User: The target is a bacterial homing endonuclease LAGLIDADG domain-containing protein.

Target sequence: MAAYKVTRQLSTAEAAYIAGLVDGEGSVTLTRKHRNENRHLGLTISSTEMQLLQFVVDAAGVGKISNKKASKPNHSHSYAYGVYNRQALQLIEQIYPHLLSYKAERCALVLCDYLRLTPRNGKYTSEMIEERKRFECQFLSIKP

Starting minibinder: MSAEEVAAALIAARSDEEVERILAEAAGFSFEELMRLLDRLERHARRLPRRQLYFGLRRIERHLSPFERRRLRERAQAVLRPQ

Here is the predicted structure of the unmutated complex.
Amino acid sequence: MAAYKVTRQLSTAEAAYIAGLVDGEGSVTLTRKHRNENRHLGLTISSTEMQLLQFVVDAAGVGKISNKKASKPNHSHSYAYGVYNRQALQLIEQIYPHLLSYKAERCALVLCDYLRLTPRNGKYTSEMIEERKRFECQFLSIKP
Amino acid sequence: MSAEEVAAALIAARSDEEVERILAEAAGFSFEELMRLLDRLERHARRLPRRQLYFGLRRIERHLSPFERRRLRERAQAVLRPQ
Repeated sequence: MAAYKVTRQLSTAEAAYIAGLVDGEGSVTLTRKHRNENRHLGLTISSTEMQLLQFVVDAAGVGKISNKKASKPNHSHSYAYGVYNRQALQLIEQIYPHLLSYKAERCALVLCDYLRLTPRNGKYTSEMIEERKRFECQFLSIKP
Repeated sequence: MSAEEVAAALIAARSDEEVERILAEAAGFSFEELMRLLDRLERHARRLPRRQLYFGLRRIERHLSPFERRRLRERAQAVLRPQ
């Protein structure tokens, strides 16, 4: 779990640059390990260029870089920046205006609904569980 | 409908269906009309269906240039996102 730091306030240039990286090489996702869990918000950026991901870490002040396993022996090693949940949402809030790809639709949806449908105590009413499922289905339907 | 008329209707709306119908009237608004709409909504924003409007403007923005969409999104975040 990432530290409970808040995302730094980005300059306009930083936000636009990160939005470009997300549009080109990134993903905004809702993922889970088990079918019976609620999905968790993530923002990831993959790159073979470590300095691009280090810039994101430095600018946002949150998130982490990990190694990605090469799919074939002769492929370049790649890295992934990842940030999750409320830290991801804080980053998304700042880059959203600059996004040009279908990922902007995903971002708009999580900006509106994620916190409301993700209680800190993890306790969901029956109504909230059903609304959360609809939210997740709507999110997953947003594709290029 | 004008931006002023759409804003007044949205402020008065009583159901999700009414909001969607009113938003359809704004579907062809220019960037300037959308900015005026948001300016009016900000002045009267106490009872707005903020989520529905925030999400709905995303559909309307599709005919705008990338520069216009960026500016509209920034303004909509200031006006419609809960504080």

Advisor: All structures and binding effects here are computed predictions, plausible but unmeasured.

User: Suppose the binder acquires R to M at position 51, R to S at 58, E to R at 74 and R to M at 81. The old residues touch target D113, E105, P97 and L111, respectively. Which way would binding move?

Advisor: Downward, the prediction suggests. No reliable pose emerges, but losing the salt bridges to target D113 and E105 may contribute.

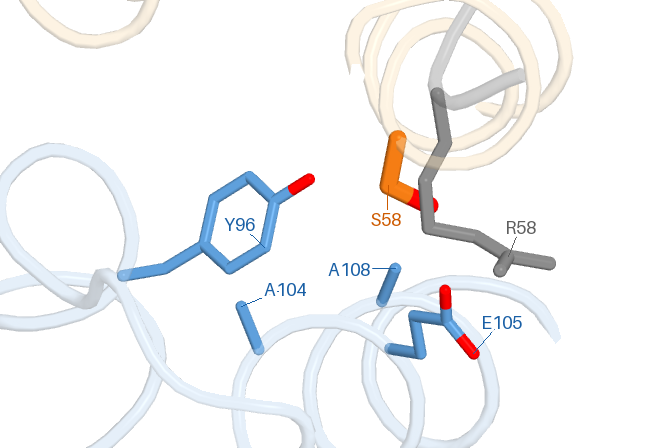
R to S at binder position 58, old side chain gray and new orange, with target Y96 and E105 in blue. Each close-up shows one of several predicted models, with close polar atoms joined by dashes; some don't hold up in repeat predictions, and the text doesn't count them.

User: Would you expect F to L at position 55 and R to F at both 70 and 73 to help? F55 touches target L109, both arginines touch P97, and binder R73 hydrogen-bonds to the target backbone.

Advisor: No, they should hinder predicted engagement. The pose is uncertain, though phenylalanine cannot supply those hydrogen bonds.

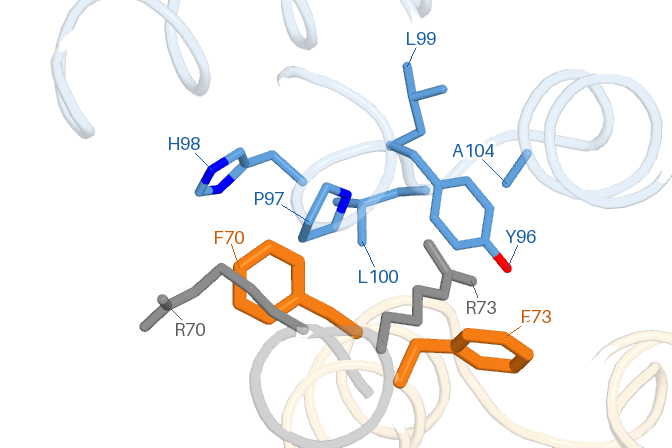
R to F at positions 70 and 73, with target Y96, P97 and H98.

User: Does Y to F at position 54, in helix 4 against target Y96 and C112, improve recognition?

Advisor: Yes, predicted recognition improves greatly, and this variant becomes the baseline. F54 keeps both contacts and adds target A108, while binder F55 and P82 reach target C112. Only a hydroxyl is removed, so this largely nonpolar patch probably disfavors burying a polar group.

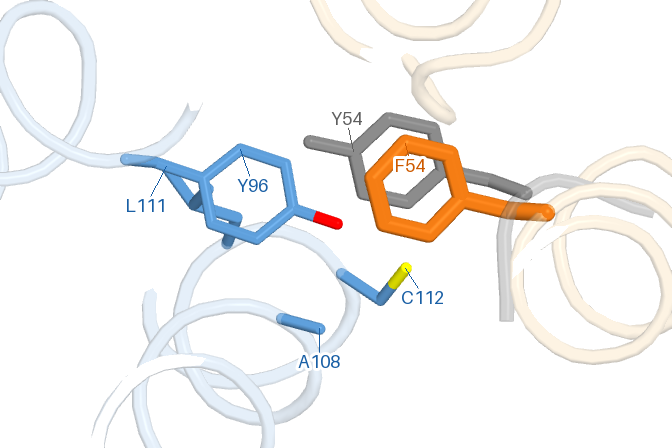
Y to F at position 54, with target Y96, A108 and C112.

User: If the baseline acquires R to H at position 47, a helix 3 site without lasting target contact, where would binding move?

Advisor: Probably nowhere; predicted binding stays about level. Histidine makes no lasting contact either, which likely explains why. The baseline keeps R47.

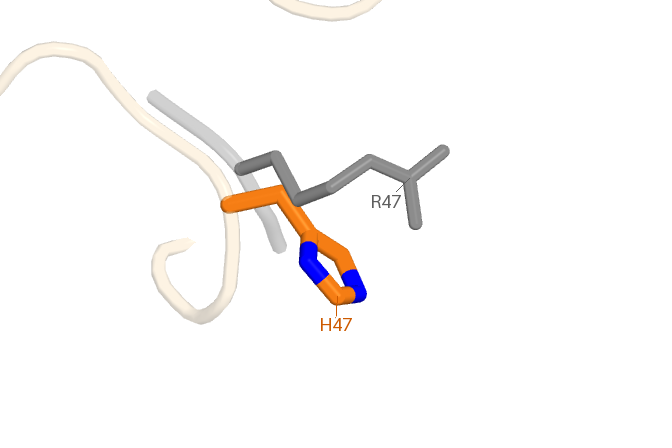
R to H at binder position 47, with no target residue close enough to draw.

User: Would you expect help from A to G at position 45, F to Y at 54, F to L at 55 and R to H at 73? A45 is off the interface, both phenylalanines touch target A108 and C112, and binder R73 bonds to the backbone of target Y96 and L99.

Advisor: No, modelled engagement weakens. L55 keeps its contacts and Y54 hydrogen-bonds to target E93, but binder H73 loses the backbone bonds. That loss and the restored hydroxyl are plausible causes.

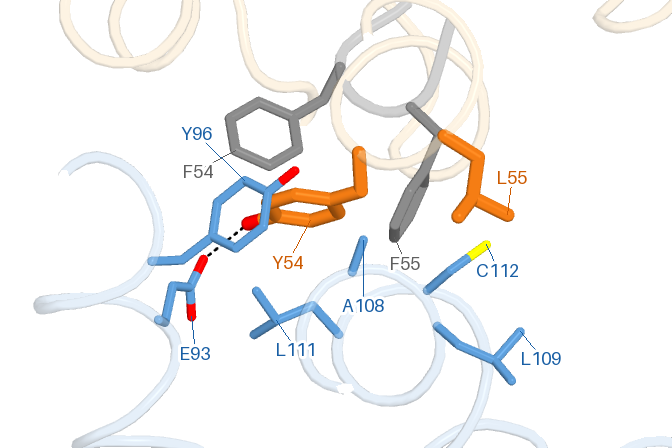
F to Y at position 54 and F to L at 55, with target E93, Y96 and C112, the old binder overlaid on the new pose.

User: Do F to L at position 55, R to H at 73 and Q to E at 77 improve recognition? Alongside those same F55 and R73 contacts, Q77 in helix 5 bonds to target E93's backbone.

Advisor: No, predicted recognition worsens sharply. L55 still packs, but H73 and E77 make no backbone bonds, and E77 only grazes the target. Glutamate lacks glutamine's hydrogen-bond donor, which may compound the loss at 73.

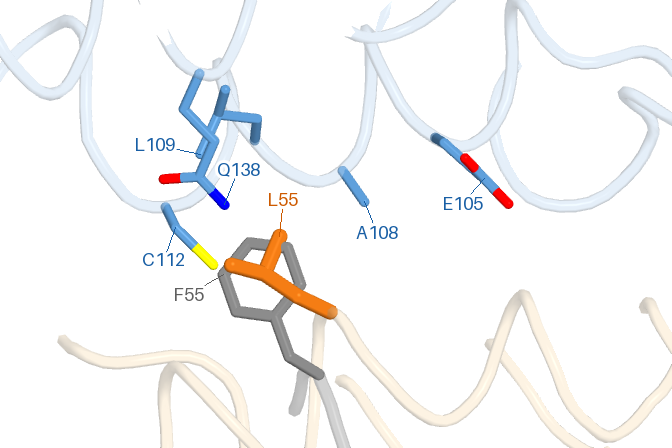
F to L at position 55, with target A108, L109 and C112.

User: Imagine R to T at position 51, F to L at 54, F to I at 55 and R to A at 58. The arginines pair with target D113 and E105, and the rings cover A108 and C112. Where would binding go?

Advisor: Far downward in the prediction, with no dependable pose. Shrinking four helix 4 side chains together may remove too much packing.

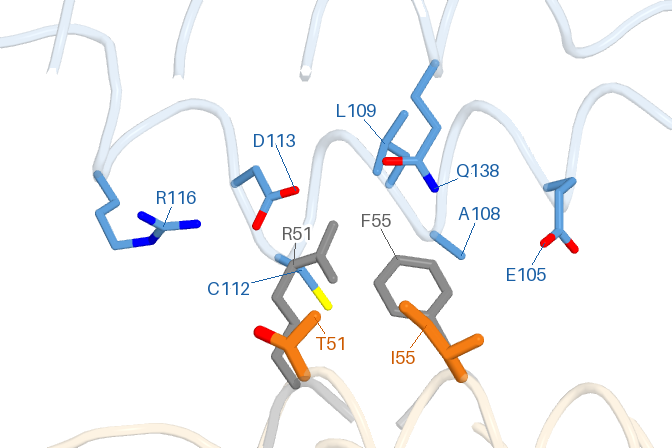
R to T at position 51 and F to I at 55, overlaid on the baseline pose, with target L109, C112 and D113.

User: Would F to M at position 55, R to V at 58, F to D at 67 and Q to L at 77 help engagement? F55 touches target A108, L109 and C112; R58 bonds to target Y96 and E105; F67 has no lasting contact; Q77 bonds to target E93.

Advisor: Yes, they are predicted to help greatly, and all four enter the baseline. M55 keeps the ring's partners, V58 rests against target E105, and L77 against target Y96. Binder P66 also reaches target L100, and R73 adds a bond to target P97's backbone. Nonpolar packing may seat the helices better, though no single replacement can take the credit.

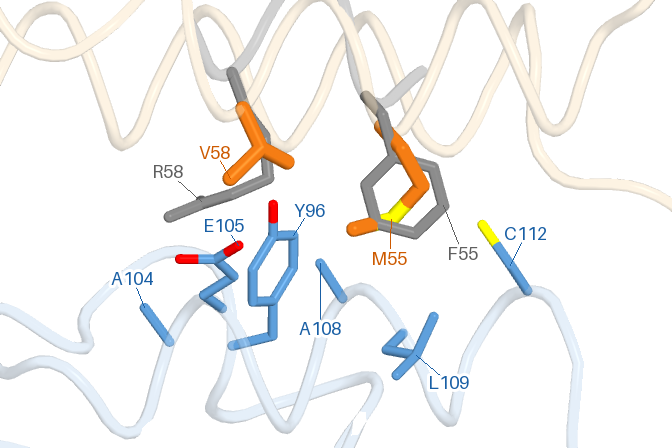
F to M at position 55 and R to V at 58, with target E105, L109 and C112.

User: Is recognition improved by F to N at position 54, P to I at 66, R to H at 70 and R to E at 81? Their current target partners include Y96, L100, H98 and E93, respectively.

Advisor: No, computed recognition is much worse. The binder adopts another pose, with N54 and I66 out of contact and E81 bonding to target T12. A polar residue at 54 and a reversed charge at 81 could both undermine the original fit.

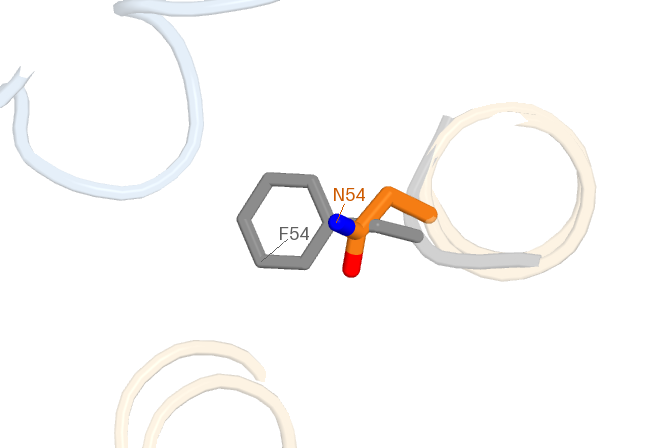
F to N at position 54, the old binder overlaid on the new pose, with no target residue close enough to draw.

User: Which way would binding move with R to L at position 51, R to K at 70 and E to D at 74? R51 pairs with target D113, and the others touch target P97.

Advisor: Steeply downward, by prediction. Without a trustworthy pose the cause is unclear, though even charge-preserving replacements alter reach.

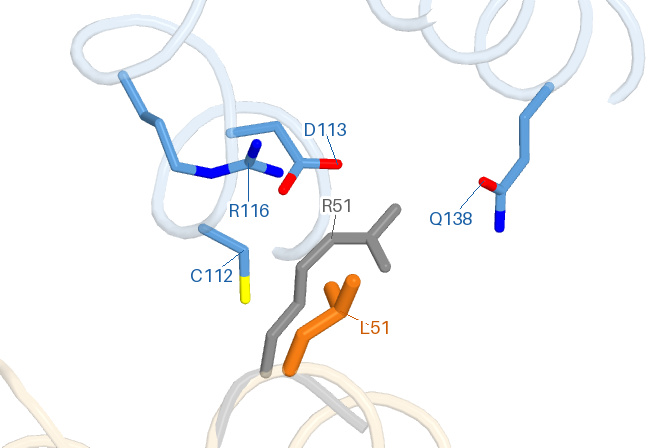
R to L at position 51, overlaid on the baseline pose, with target C112, D113 and R116.

User: Would you expect R to A at position 51, F to M at 54 and P to F at 66 to help? R51 pairs with target D113 but lies near R116; F54 touches target Y96, A108 and C112; P66 touches target L100.

Advisor: Yes, predicted engagement improves, making this the baseline. A51 touches target C112, M54 keeps the ring's partners, and F66 spans target H98 and L100. Binder R59 now packs against target E105. Broader packing and relief of repulsion from target R116 may outweigh the lost salt bridge.

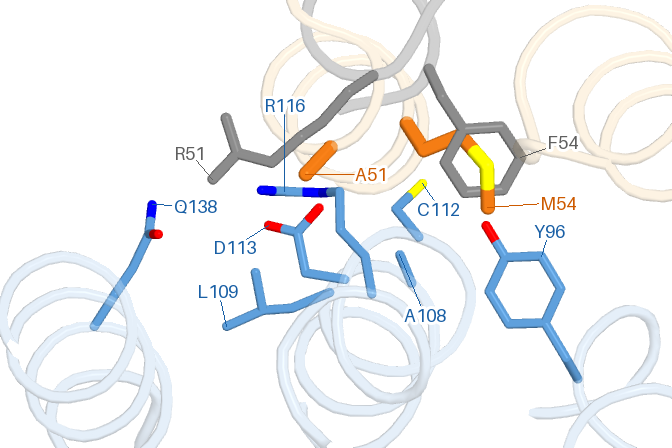
R to A at position 51 and F to M at 54, with target Y96, C112 and R116.

User: Do L to M at position 41, M to Y at 54 and R to I at 73 confer better recognition? L41 is off the interface, M54 occupies the patch around target A108, and R73 bonds to the target backbone.

Advisor: No, predicted recognition falls heavily, and no convincing pose forms. The likely liabilities are a hydroxyl at 54 and a side chain at 73 that cannot hydrogen-bond.

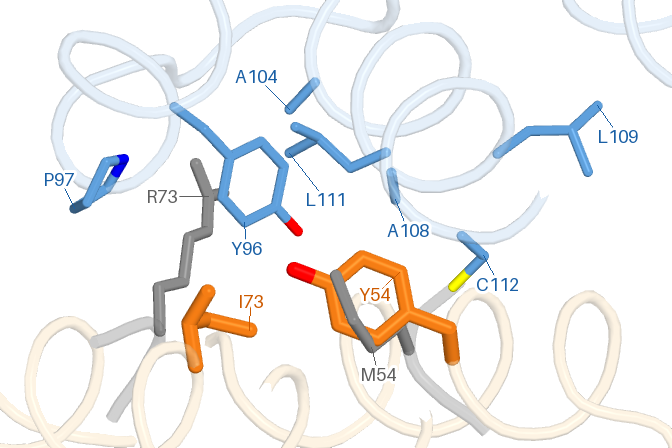
M to Y at position 54 and R to I at 73, with target Y96, P97 and A108.

User: If the baseline acquires A to Q at position 51, which touches target C112, where would binding go?

Advisor: Far downward, the prediction says. Yet Q51 adds contacts with target L109 and D113 and a hydrogen bond to Q138. The contacts don't explain the drop; crowding or the cost of burying an amide might.

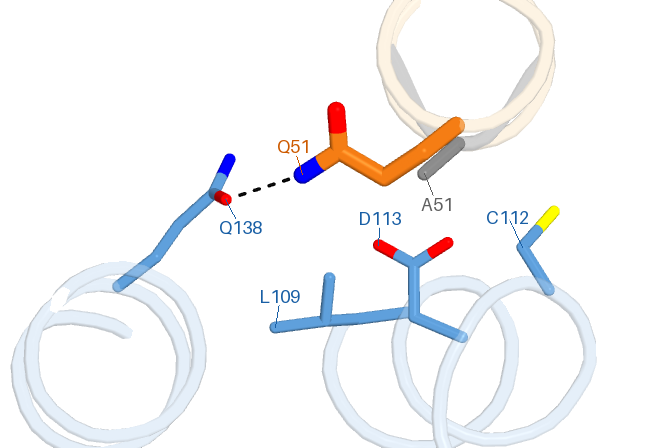
A to Q at position 51, with target C112, D113 and Q138.

User: Would R to A at position 59, L to F at 77 and R to M at 81 aid engagement? The arginines form salt bridges with target E105 and E93, and the leucine touches target Y96.

Advisor: No, they are expected to hinder it severely. Both bridges vanish, F77 shifts to target E93 and L111, and M81 touches target C112. Lost charge pairing and a bulkier 77 may each contribute.

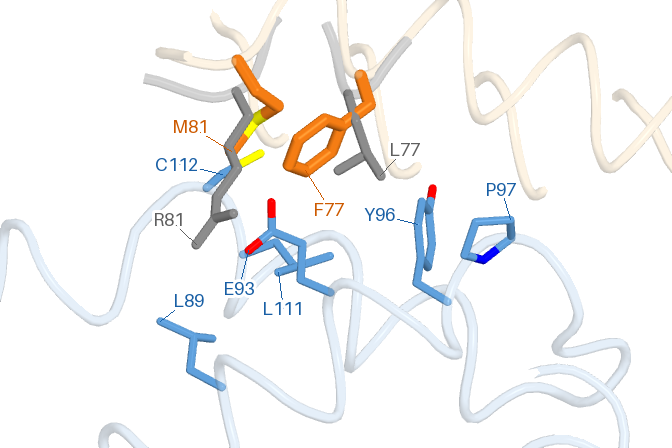
L to F at position 77 and R to M at 81, with target E93, Y96 and L111.

User: Does recognition improve with R to Y at position 50, M to I at 54, M to W at 55 and P to F at 82? R50 grazes target C112, binder P82 rests on it, and the methionines cover target Y96, E105, A108, L109 and C112.

Advisor: No, modelled recognition worsens greatly. Y50 and F82 make no lasting contact, I54 keeps only target C112, and W55 reaches target I142 while binder R59 loses its salt bridge. Branching at 54 and bulk at 55 may displace helix 4.

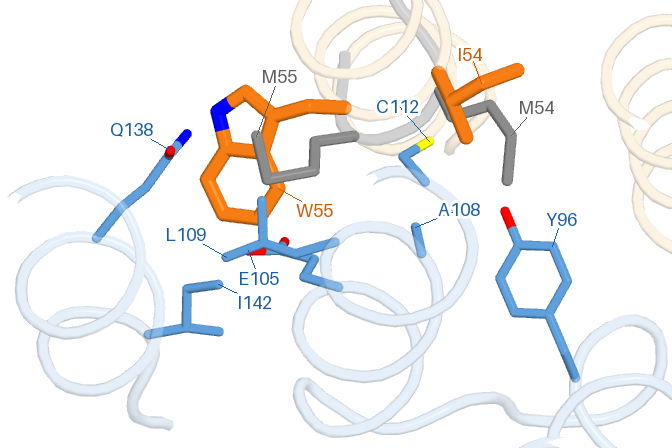
M to I at position 54 and M to W at 55, with target L109, C112 and I142.

User: Suppose we have M to Y at position 54, V to R at 58 and F to P at 66. The first two touch target Y96, and F66 covers target H98 and L100. Which way would binding move?

Advisor: Strongly downward in the prediction, with the pose unresolved. All three restore starting residues, plausibly undoing favorable nonpolar packing.

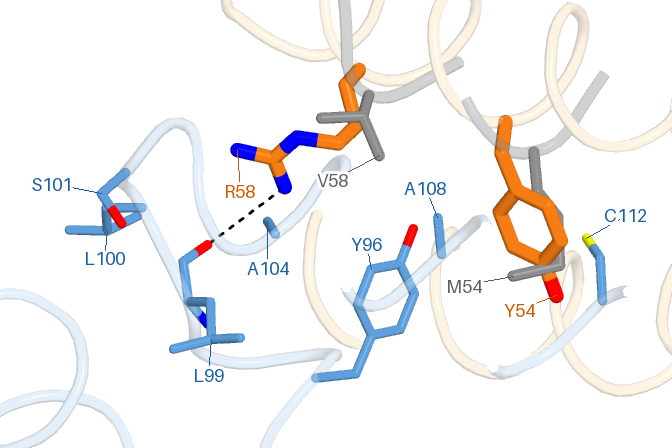
M to Y at position 54 and V to R at 58, with target Y96, A104 and A108.

User: Which design is best overall?

Advisor: The baseline carrying A51, M54, M55, V58, F66, D67 and L77. It has a confidently modelled interface and is predicted to bind far better than the start.

Final sequence: MSAEEVAAALIAARSDEEVERILAEAAGFSFEELMRLLDRLERHARRLPRAQLMMGLVRIERHLSFDERRRLRERALAVLRPQ

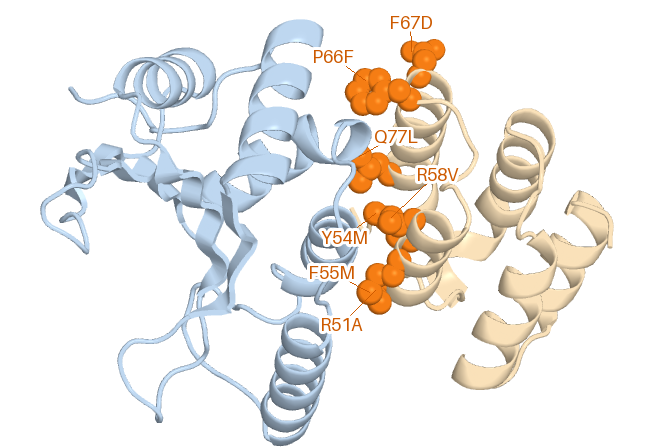
The final complex, target pale blue and binder pale orange, with side chains changed from the start as orange spheres.

User: What does this target want from a binder?

Advisor: The predictions favor nonpolar packing from helix 4 around target Y96, A108, L109 and C112: methionine or phenylalanine at binder position 54, methionine at 55, and compact A51 and V58. On helix 5, they favor F66 against target H98 and L100, L77 against target Y96, and R73 donating hydrogen bonds to the target backbone. Binder R70 and E74 stay against target P97, while binder R59 and R81 pair with target E105 and E93.

The clearest things to avoid are tyrosine at 54 and glutamine at 51, each isolated by a single replacement. Replacing R73, removing those salt bridges or putting tryptophan at 55 also looks unfavorable, though that evidence, like most of the preferences above, comes from combined replacements.